# A helical minibinder on a B30.2/SPRY domain

The surface this binder covers is a patch of loops, strands and a short helical segment on a B30.2/SPRY domain-containing protein from *Adineta steineri*. Exposed tyrosines and other hydrophobic side chains lie among charged groups of both signs. A 68-residue minibinder meets this patch with its first and second helices.

Target sequence: MKIELNNDRFDQILGNGEYFENNLLVESPNEMRSIISGKNLYFNGKHSLQFQIEAVFMTGYSLDMFFGLMKSKEIIKLYVDQMHSVHGFWSSGYLVQNGKKSGHCGERRWIQGDSITMIIDCQLRSIHLENKRNHRSQDIPINTRLCPLPWKFMIIIKGCRLRLINNSS

Starting binder sequence: SLTPKEDQKNILRVKKVAAKVYLELLGGKFSRAELSNLVDDALDEKMSEIKDMSDDEVEKFVREQIAR

Predicted structure:
């Protein structure tokens, strides 16, 4: 199966983050979180999204970041507990399924300069996250009853600048 | 589900409790970032339940989060 090249963008945002560069770059400047969803709907196939952590503004504290997905009809909210379709990965190592912590894969602190790849597999009904620097990766299955297709990516960030790498260049 | 105004009220409830507990335990030596992280972690777990919790239950929960 061929992995489709990414043309997604940041779309909806809740919180104090701000978009730049045609919604390919987001800055969330302080300790208040930003909740972000992607523009593209994923109905089938396997899709690779690459994010770059360009800057970290909150030195001396744990970087609190989440990469995941949700059903397209989910309304973004400030807290994961409010979004029952959400599946994904906290930088702390906690895993989320159905909006709830569902396990822990060991703390994986993401740092400035890290490149994070998220693979959305609609056929296998799974999401994969991988860090290029340390080669650590994780998979979780998606409960498609609570998170039916189509999906959108979603992320949570604070105190950083994050870039979505676009293949259209 | 809760209105945006009610959500803000409950977020503030948790912030006040977290600040109180941190002041008690750390003598006021904590940052906005540390407080924000504690509150966000707690609410990622309990936001949907906070409206039904007493202040004592919220405090117990916050203390448990700090102990982790």

All structures and binding outcomes described here are computed, not measured. Each variant is compared with the parent, meaning the best design up to that point.

## 1. Asp44→Asn

Asp44→Asn is expected to weaken the complex greatly. In the starting design, Asp44 on the binder's second helix forms a salt bridge with target Arg33, hydrogen-bonds to the backbone of Val80, and rests against Val80 and Trp90. Asparagine has nearly the same shape but no charge, and it holds Arg33 by a hydrogen bond only.

The binder shifts, losing the hydrogen bond from its Ser31 to target Tyr61 and the salt bridge from its Arg32 to target Glu31. The charge at position 44 probably helps to seat the whole helix, and aspartate stays.

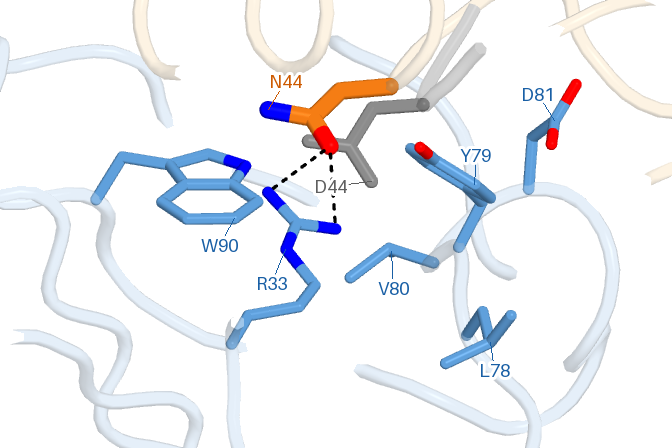
Asp44→Asn, with the old side chain in gray, the new one in orange, and target residues including Arg33, Val80 and Trp90 in blue. Dashes in these pictures mark polar contacts in a single prediction; a bond that most other predictions lack is treated as absent in the text.

## 2. Ala33→Pro

With Ala33→Pro, the binder is predicted to bind much as before. Alanine, near the start of the second helix, lies against target Tyr61, whereas proline leans on target Met58. Proline is often tolerated in the first turn of a helix, and one small nonpolar contact seems to replace another. The parent is unchanged.

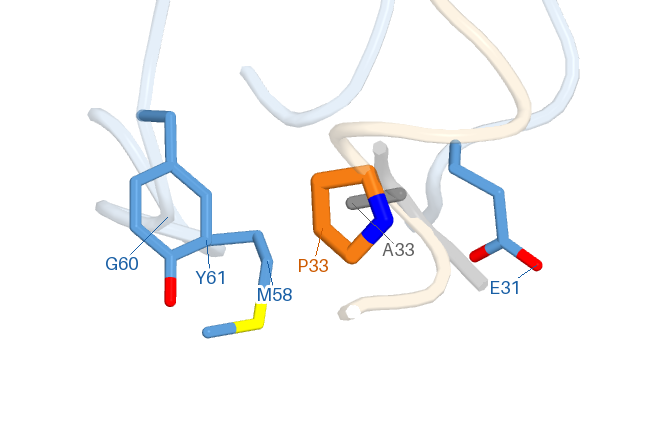
Ala33→Pro beside target Met58 and Tyr61.

## 3. Arg32→Gln

In simulations, the Arg32→Gln variant is predicted to bind about as favorably as the parent. Arginine, at the head of the second helix, forms a salt bridge with target Glu31, which glutamine only grazes. The ion pair apparently adds little, as is common where water competes for the charges. Arginine is retained.

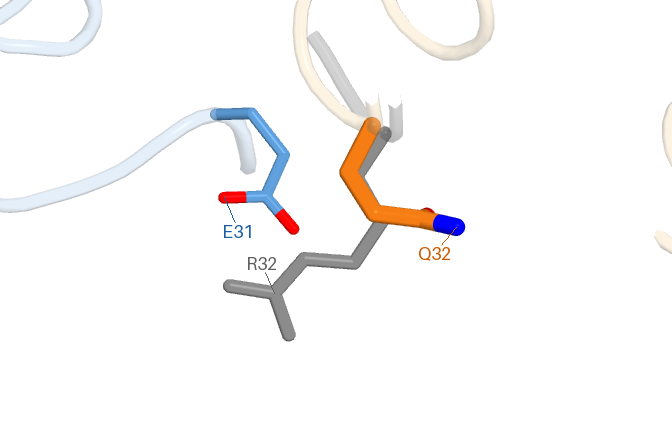
Arg32→Gln beside target Glu31.

## 4. Glu45→His

Glu45→His is expected to weaken the complex. At this second-helix position, both side chains make only marginal contact with target Asp81 and Lys101. Elsewhere, binder Lys46 gains a backbone hydrogen bond to target Asp81, and binder Asp41 is no longer close to the like charge of target Asp64. Both changes look helpful, so the contacts do not explain the loss. The mutation is dropped.

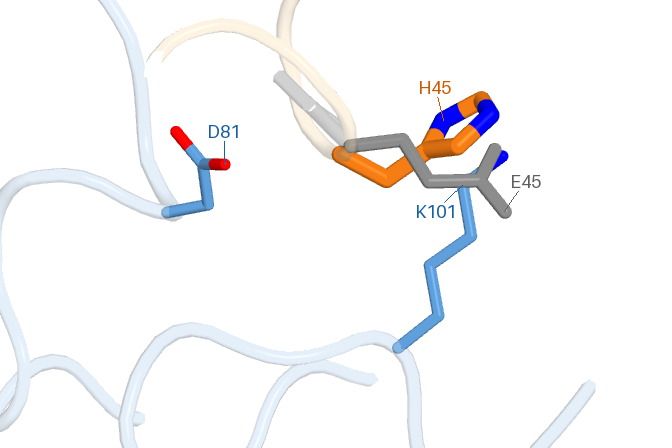
Glu45→His near target Asp81 and Lys101.

## 5. Lys46→His

Carrying Lys46→His, the binder is predicted to bind the target more readily. Neither residue does more than brush target Asp81 from the second helix, and the differences appear on the first helix instead. Binder Asp7 trades a hydrogen bond to target Gln82 for a salt bridge with Lys77, while binder Ile11 gains packing against target Leu78 and Gln82.

The benefit is therefore probably indirect, perhaps a small adjustment in how the helices sit. This variant becomes the parent.

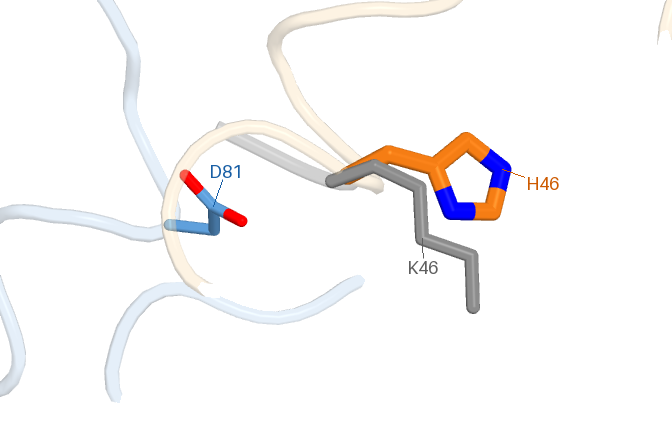
Lys46→His near target Asp81.

## 6. Met47→Gln

The modelled Met47→Gln variant binds far less favorably than the parent. Methionine, late in the second helix, lies across target Tyr79 and Gln82 while its backbone hydrogen-bonds to Asp81. With glutamine, the binder cannot be placed reliably, so there are no new contacts to interpret. The side chains are similar in length, which suggests that the tyrosine needs a nonpolar partner here. Methionine stays.

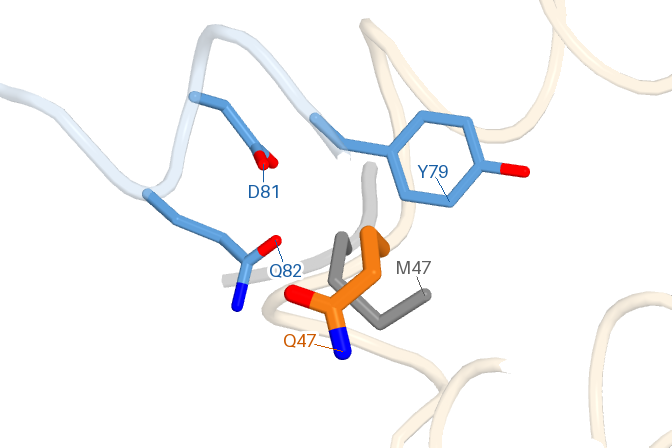
Met47→Gln with target Tyr79, Asp81 and Gln82.

## 7. Ser36→Val

Ser36→Val is expected to leave the complex about as stable as before. From the second helix, serine hydrogen-bonds to target Lys158 and to the backbone of Glu31. Valine gives up these bonds but still presses against Glu31, while binder Arg32 ceases to do so. The hydroxyl's bonds may be worth little more than those it would make with water. The parent keeps serine.

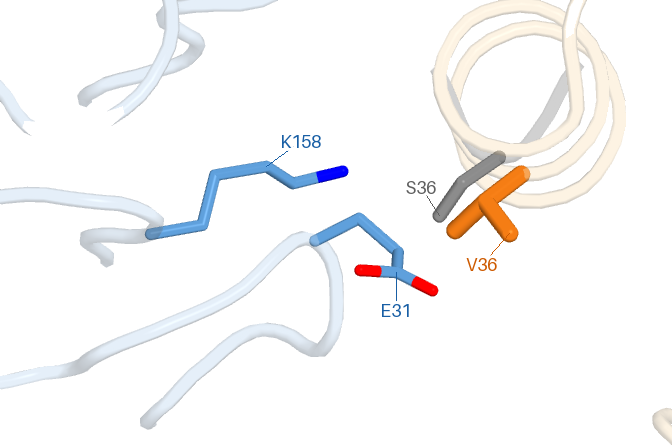
Ser36→Val with target Glu31 and Lys158.

## 8. Asn37→Gln

After Asn37→Gln, predicted binding is essentially unchanged. Both amides reach from the second helix to touch target Tyr61 and hydrogen-bond to Lys158. The longer glutamine adds contact with target Asp64 but loses the bond to the Ser62 backbone, and binder Ser36 lets go of target Lys158. Gains and losses appear to cancel, and the mutation is not carried forward.

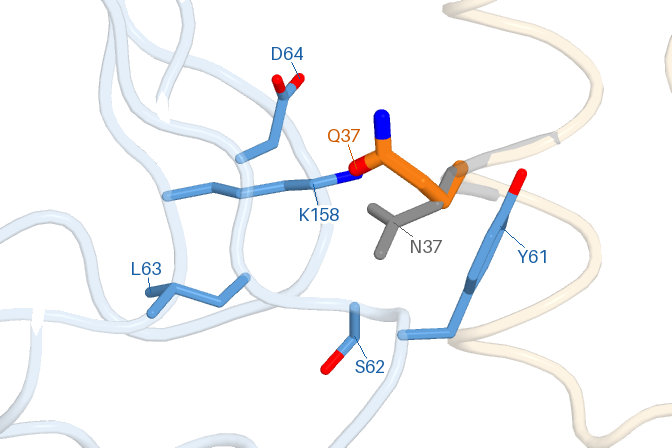
Asn37→Gln among target Tyr61, Ser62, Asp64 and Lys158.

## 9. Ile11→Ser

The Ile11→Ser variant is computed to bind more favorably than the parent. Isoleucine on the first helix contacts target Leu78, Tyr79 and Gln82, and serine keeps Leu78 and Tyr79. Nearby, binder Leu12 now reaches target Met32, and binder Asp7 settles against target Lys77.

The smaller side chain plausibly lets the first helix lie closer to the target. That seems to outweigh the approach of binder Lys15 to the like charge of target Lys158, and the loss of packing between binder Arg32 and target Glu31. The parent now carries Ile11→Ser/Lys46→His.

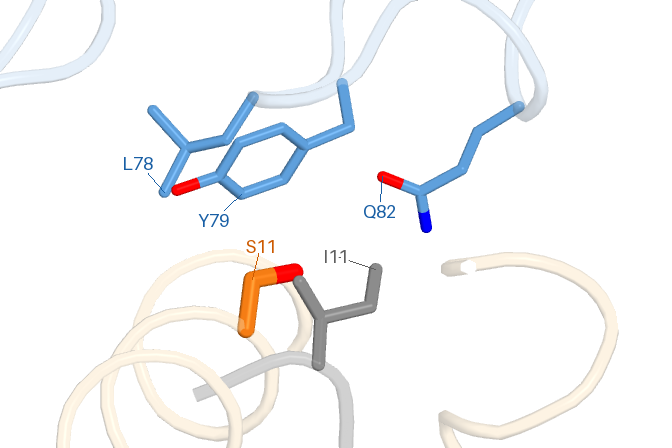
Ile11→Ser with target Leu78, Tyr79 and Gln82.

## 10. Asp44→Tyr

Asp44→Tyr is expected to weaken the complex severely. The parent's aspartate still pairs with target Arg33 and sits against Val80 and Trp90, with a backbone-to-backbone hydrogen bond to Asp81. The variant yields no dependable arrangement of the complex. A large neutral ring cannot supply the salt bridge and probably crowds the site, and the mutation is discarded.

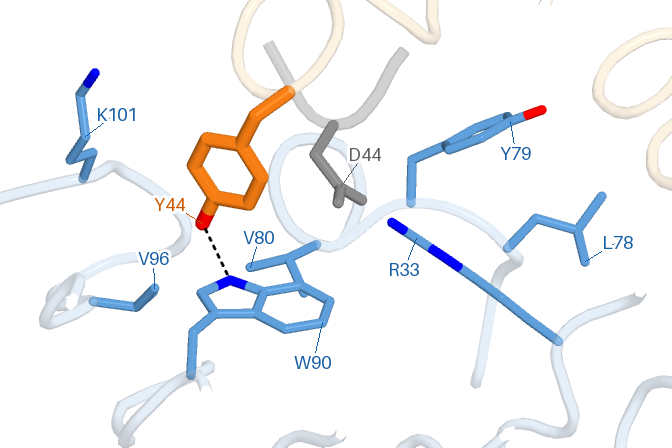
Asp44→Tyr with target Arg33, Val80, Trp90 and their neighbors.

## 11. Asp44→Glu

With Asp44→Glu, the binder is predicted to bind far less readily. Glutamate preserves the salt bridge to target Arg33, the hydrogen bond to the Val80 backbone and the contact with Trp90. Along the first helix, however, binder Asp7, Ser11 and Leu12 lose their packing against target Lys77, Tyr79 and Met32, respectively. New contacts, including binder Pro4 against target Ile75, evidently do not compensate.

Charge alone thus seems insufficient: the extra methylene may satisfy Arg33 only by displacing other parts of the binder. Aspartate remains.

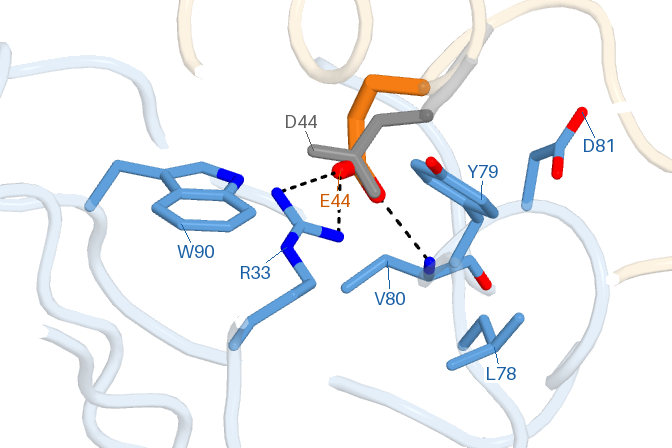
Asp44→Glu with target Arg33, Tyr79, Val80 and Trp90.

## 12. Leu12→Ala

The Leu12→Ala variant is computed to bind less favorably than the parent. Leucine extends from the first helix to target Met32 and Leu78, whereas alanine makes no lasting contact. Binder Ser11 also parts from target Tyr79, and binder Asn37 loses its bond to the backbone of target Ser62. Uncovering the hydrophobic patch is the likely cost, and leucine is kept.

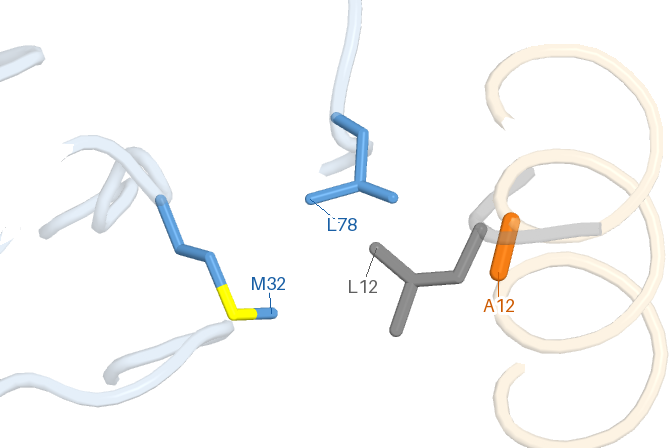
Leu12→Ala beside target Met32 and Leu78.

## 13. Asp44→Ile

Asp44→Ile is expected to give a much weaker complex. No trustworthy binding geometry emerges for this variant. Isoleucine's branched hydrocarbon can neither pair with target Arg33 nor hydrogen-bond to the Val80 backbone, so it would presumably leave those polar groups unsatisfied. Together, the replacements at position 44 point to a need for both negative charge and short reach. The parent stands.

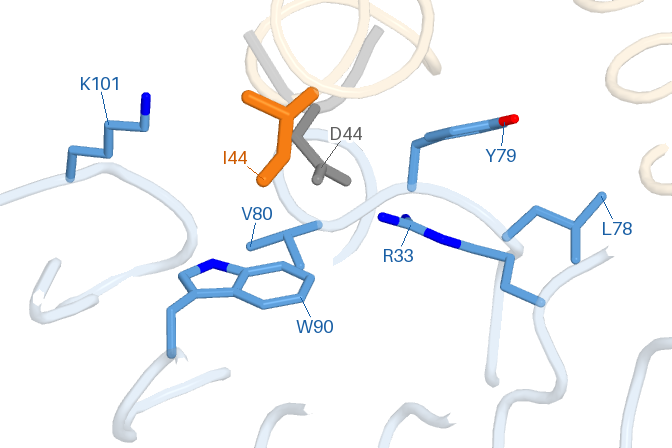
Asp44→Ile, with the variant laid onto the parent's pose, among target Arg33, Val80 and Trp90.

## 14. Glu45→Gln

Bearing Glu45→Gln, the binder is predicted to bind about as before. In the current parent, Glu45 forms a salt bridge with target Lys101. Glutamine stays against that lysine without the ion pair, and binder Asn37 loses its bond to the backbone of target Ser62. The charge seems dispensable, so the earlier setback with histidine, in a different parent, may reflect shape instead. Glutamate is retained.

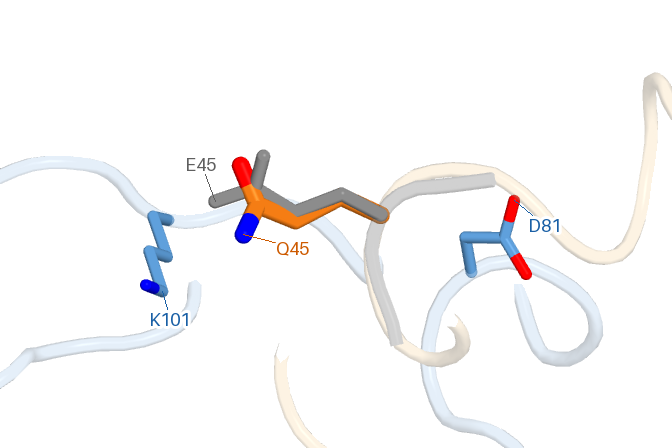
Glu45→Gln near target Asp81 and Lys101.

## 15. Lys15→Ile

In simulations, the Lys15→Ile variant is predicted to bind less favorably than the parent. Isoleucine removes the first helix's positive charge near target Lys158 and contacts Tyr79, and binder Arg32 gains a salt bridge with target Glu31. However, binder Ser11 comes away from target Leu78 and Tyr79, and binder Asp7 no longer lies against target Lys77. The β-branched side chain may prop the helix away from this loop. The mutation is dropped.

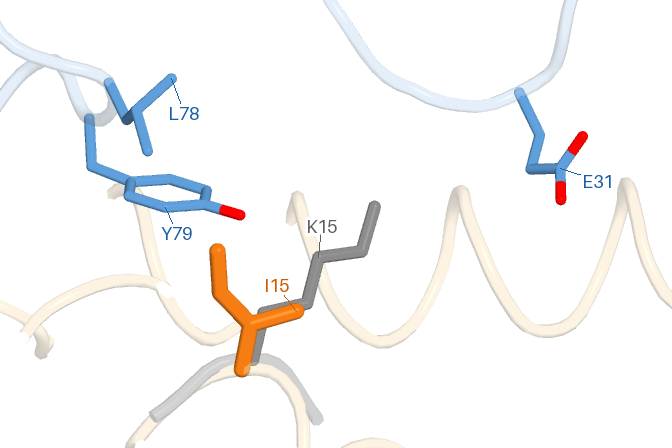
Lys15→Ile with target Glu31, Leu78 and Tyr79.

## 16. Leu43→Phe

Leu43→Phe is expected to weaken the complex greatly. Both side chains reach target Tyr79 from the second helix. With phenylalanine, though, binder Ser11 loses target Leu78 and Tyr79, and binder Leu12 loses target Met32. The larger ring probably acts as a wedge, keeping its own contact at the expense of the first helix. Leucine stays.

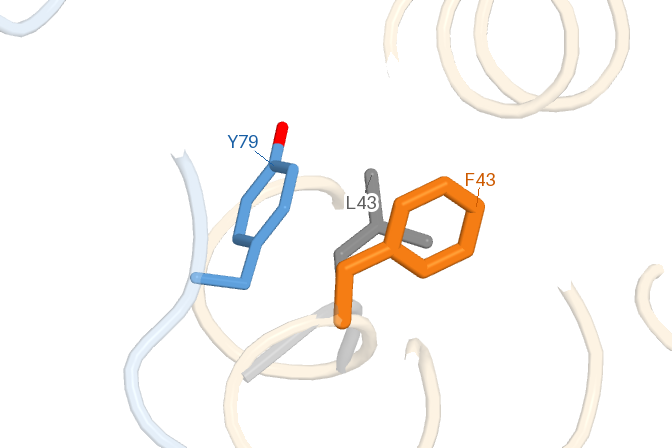
Leu43→Phe beside target Tyr79.

## 17. Lys15→Met

With Lys15→Met, predicted binding stays about level. Methionine removes the like charge near target Lys158 and only skims Met32 and Tyr79. Binder Ser11 loses target Tyr79 but keeps Leu78 and gains a hydrogen bond to Gln82. A flexible, unbranched chain seems easier to accommodate than isoleucine, and since neither replacement helps, the repulsion is probably mild. The parent keeps lysine.

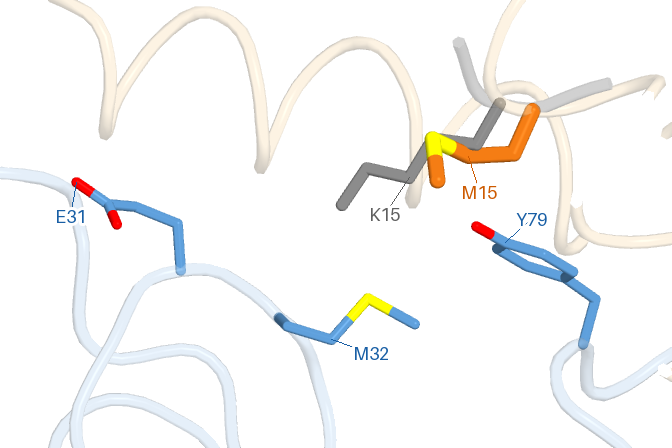
Lys15→Met with target Glu31, Met32 and Tyr79.

## 18. Ser48→Phe

The modelled Ser48→Phe variant binds about as favorably as the parent. Serine, toward the end of the second helix, hydrogen-bonds to target Asp81 through both its hydroxyl and its backbone. Phenylalanine keeps the backbone bond and lays its ring against target Asp81 and His84. Packing appears to make up for the lost polar contacts without improving on them, and serine is retained.

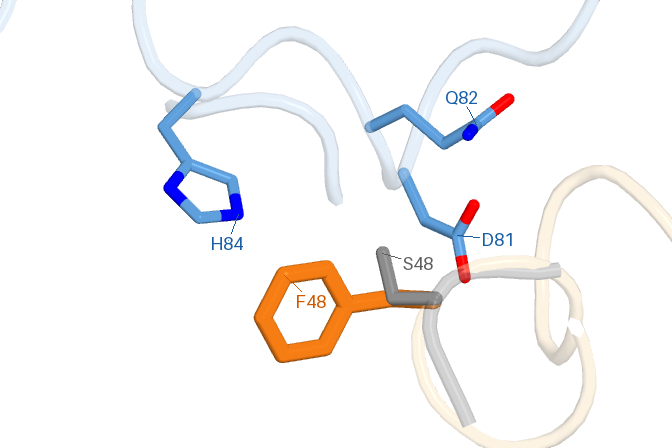
Ser48→Phe with target Asp81, Gln82 and His84.

## The resulting design

The best design overall is Ile11→Ser/Lys46→His, which is predicted to bind far more favorably than the starting design and has a confidently modelled interface.

Final binder sequence: SLTPKEDQKNSLRVKKVAAKVYLELLGGKFSRAELSNLVDDALDEHMSEIKDMSDDEVEKFVREQIAR

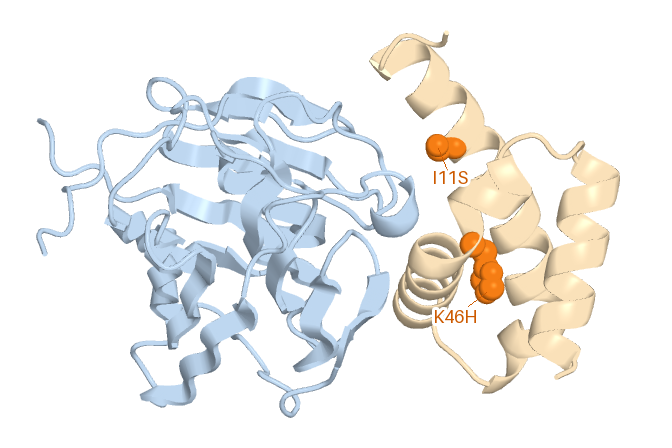
The whole final complex, with the target in pale blue, the binder in pale orange, and the side chains from Ile11→Ser/Lys46→His as orange spheres.

## What this target wants from a binder

The predictions favor an interface carried by binder positions 43, 44 and 47. Position 44 calls for aspartate, whose short, charged side chain meets target Arg33 and the Val80 backbone beside Trp90. Leucine at 43 and methionine at 47 supply nonpolar packing of suitable size against target Tyr79. Binder Asp40 also pairs with target Arg33 and Lys158, although no variant tests its contribution.

On the first helix, the models prefer a small serine at 11 and a leucine at 12 that covers target Met32 and Leu78, with a flexible, unbranched side chain at 15. On the second, histidine is favored over lysine at 46, apparently indirectly. Binder positions 32, 33, 36, 37 and 48 each tolerate the one replacement tried, and 45 accepts glutamine.

The predictions argue against changing the charge or length of Asp44, placing a polar amide at 47, enlarging Leu43 to an aromatic ring, trimming Leu12, or introducing isoleucine at 15 or histidine at 45. They favor side chains that make their own contacts while leaving both helices room to settle around target Leu78 and Tyr79.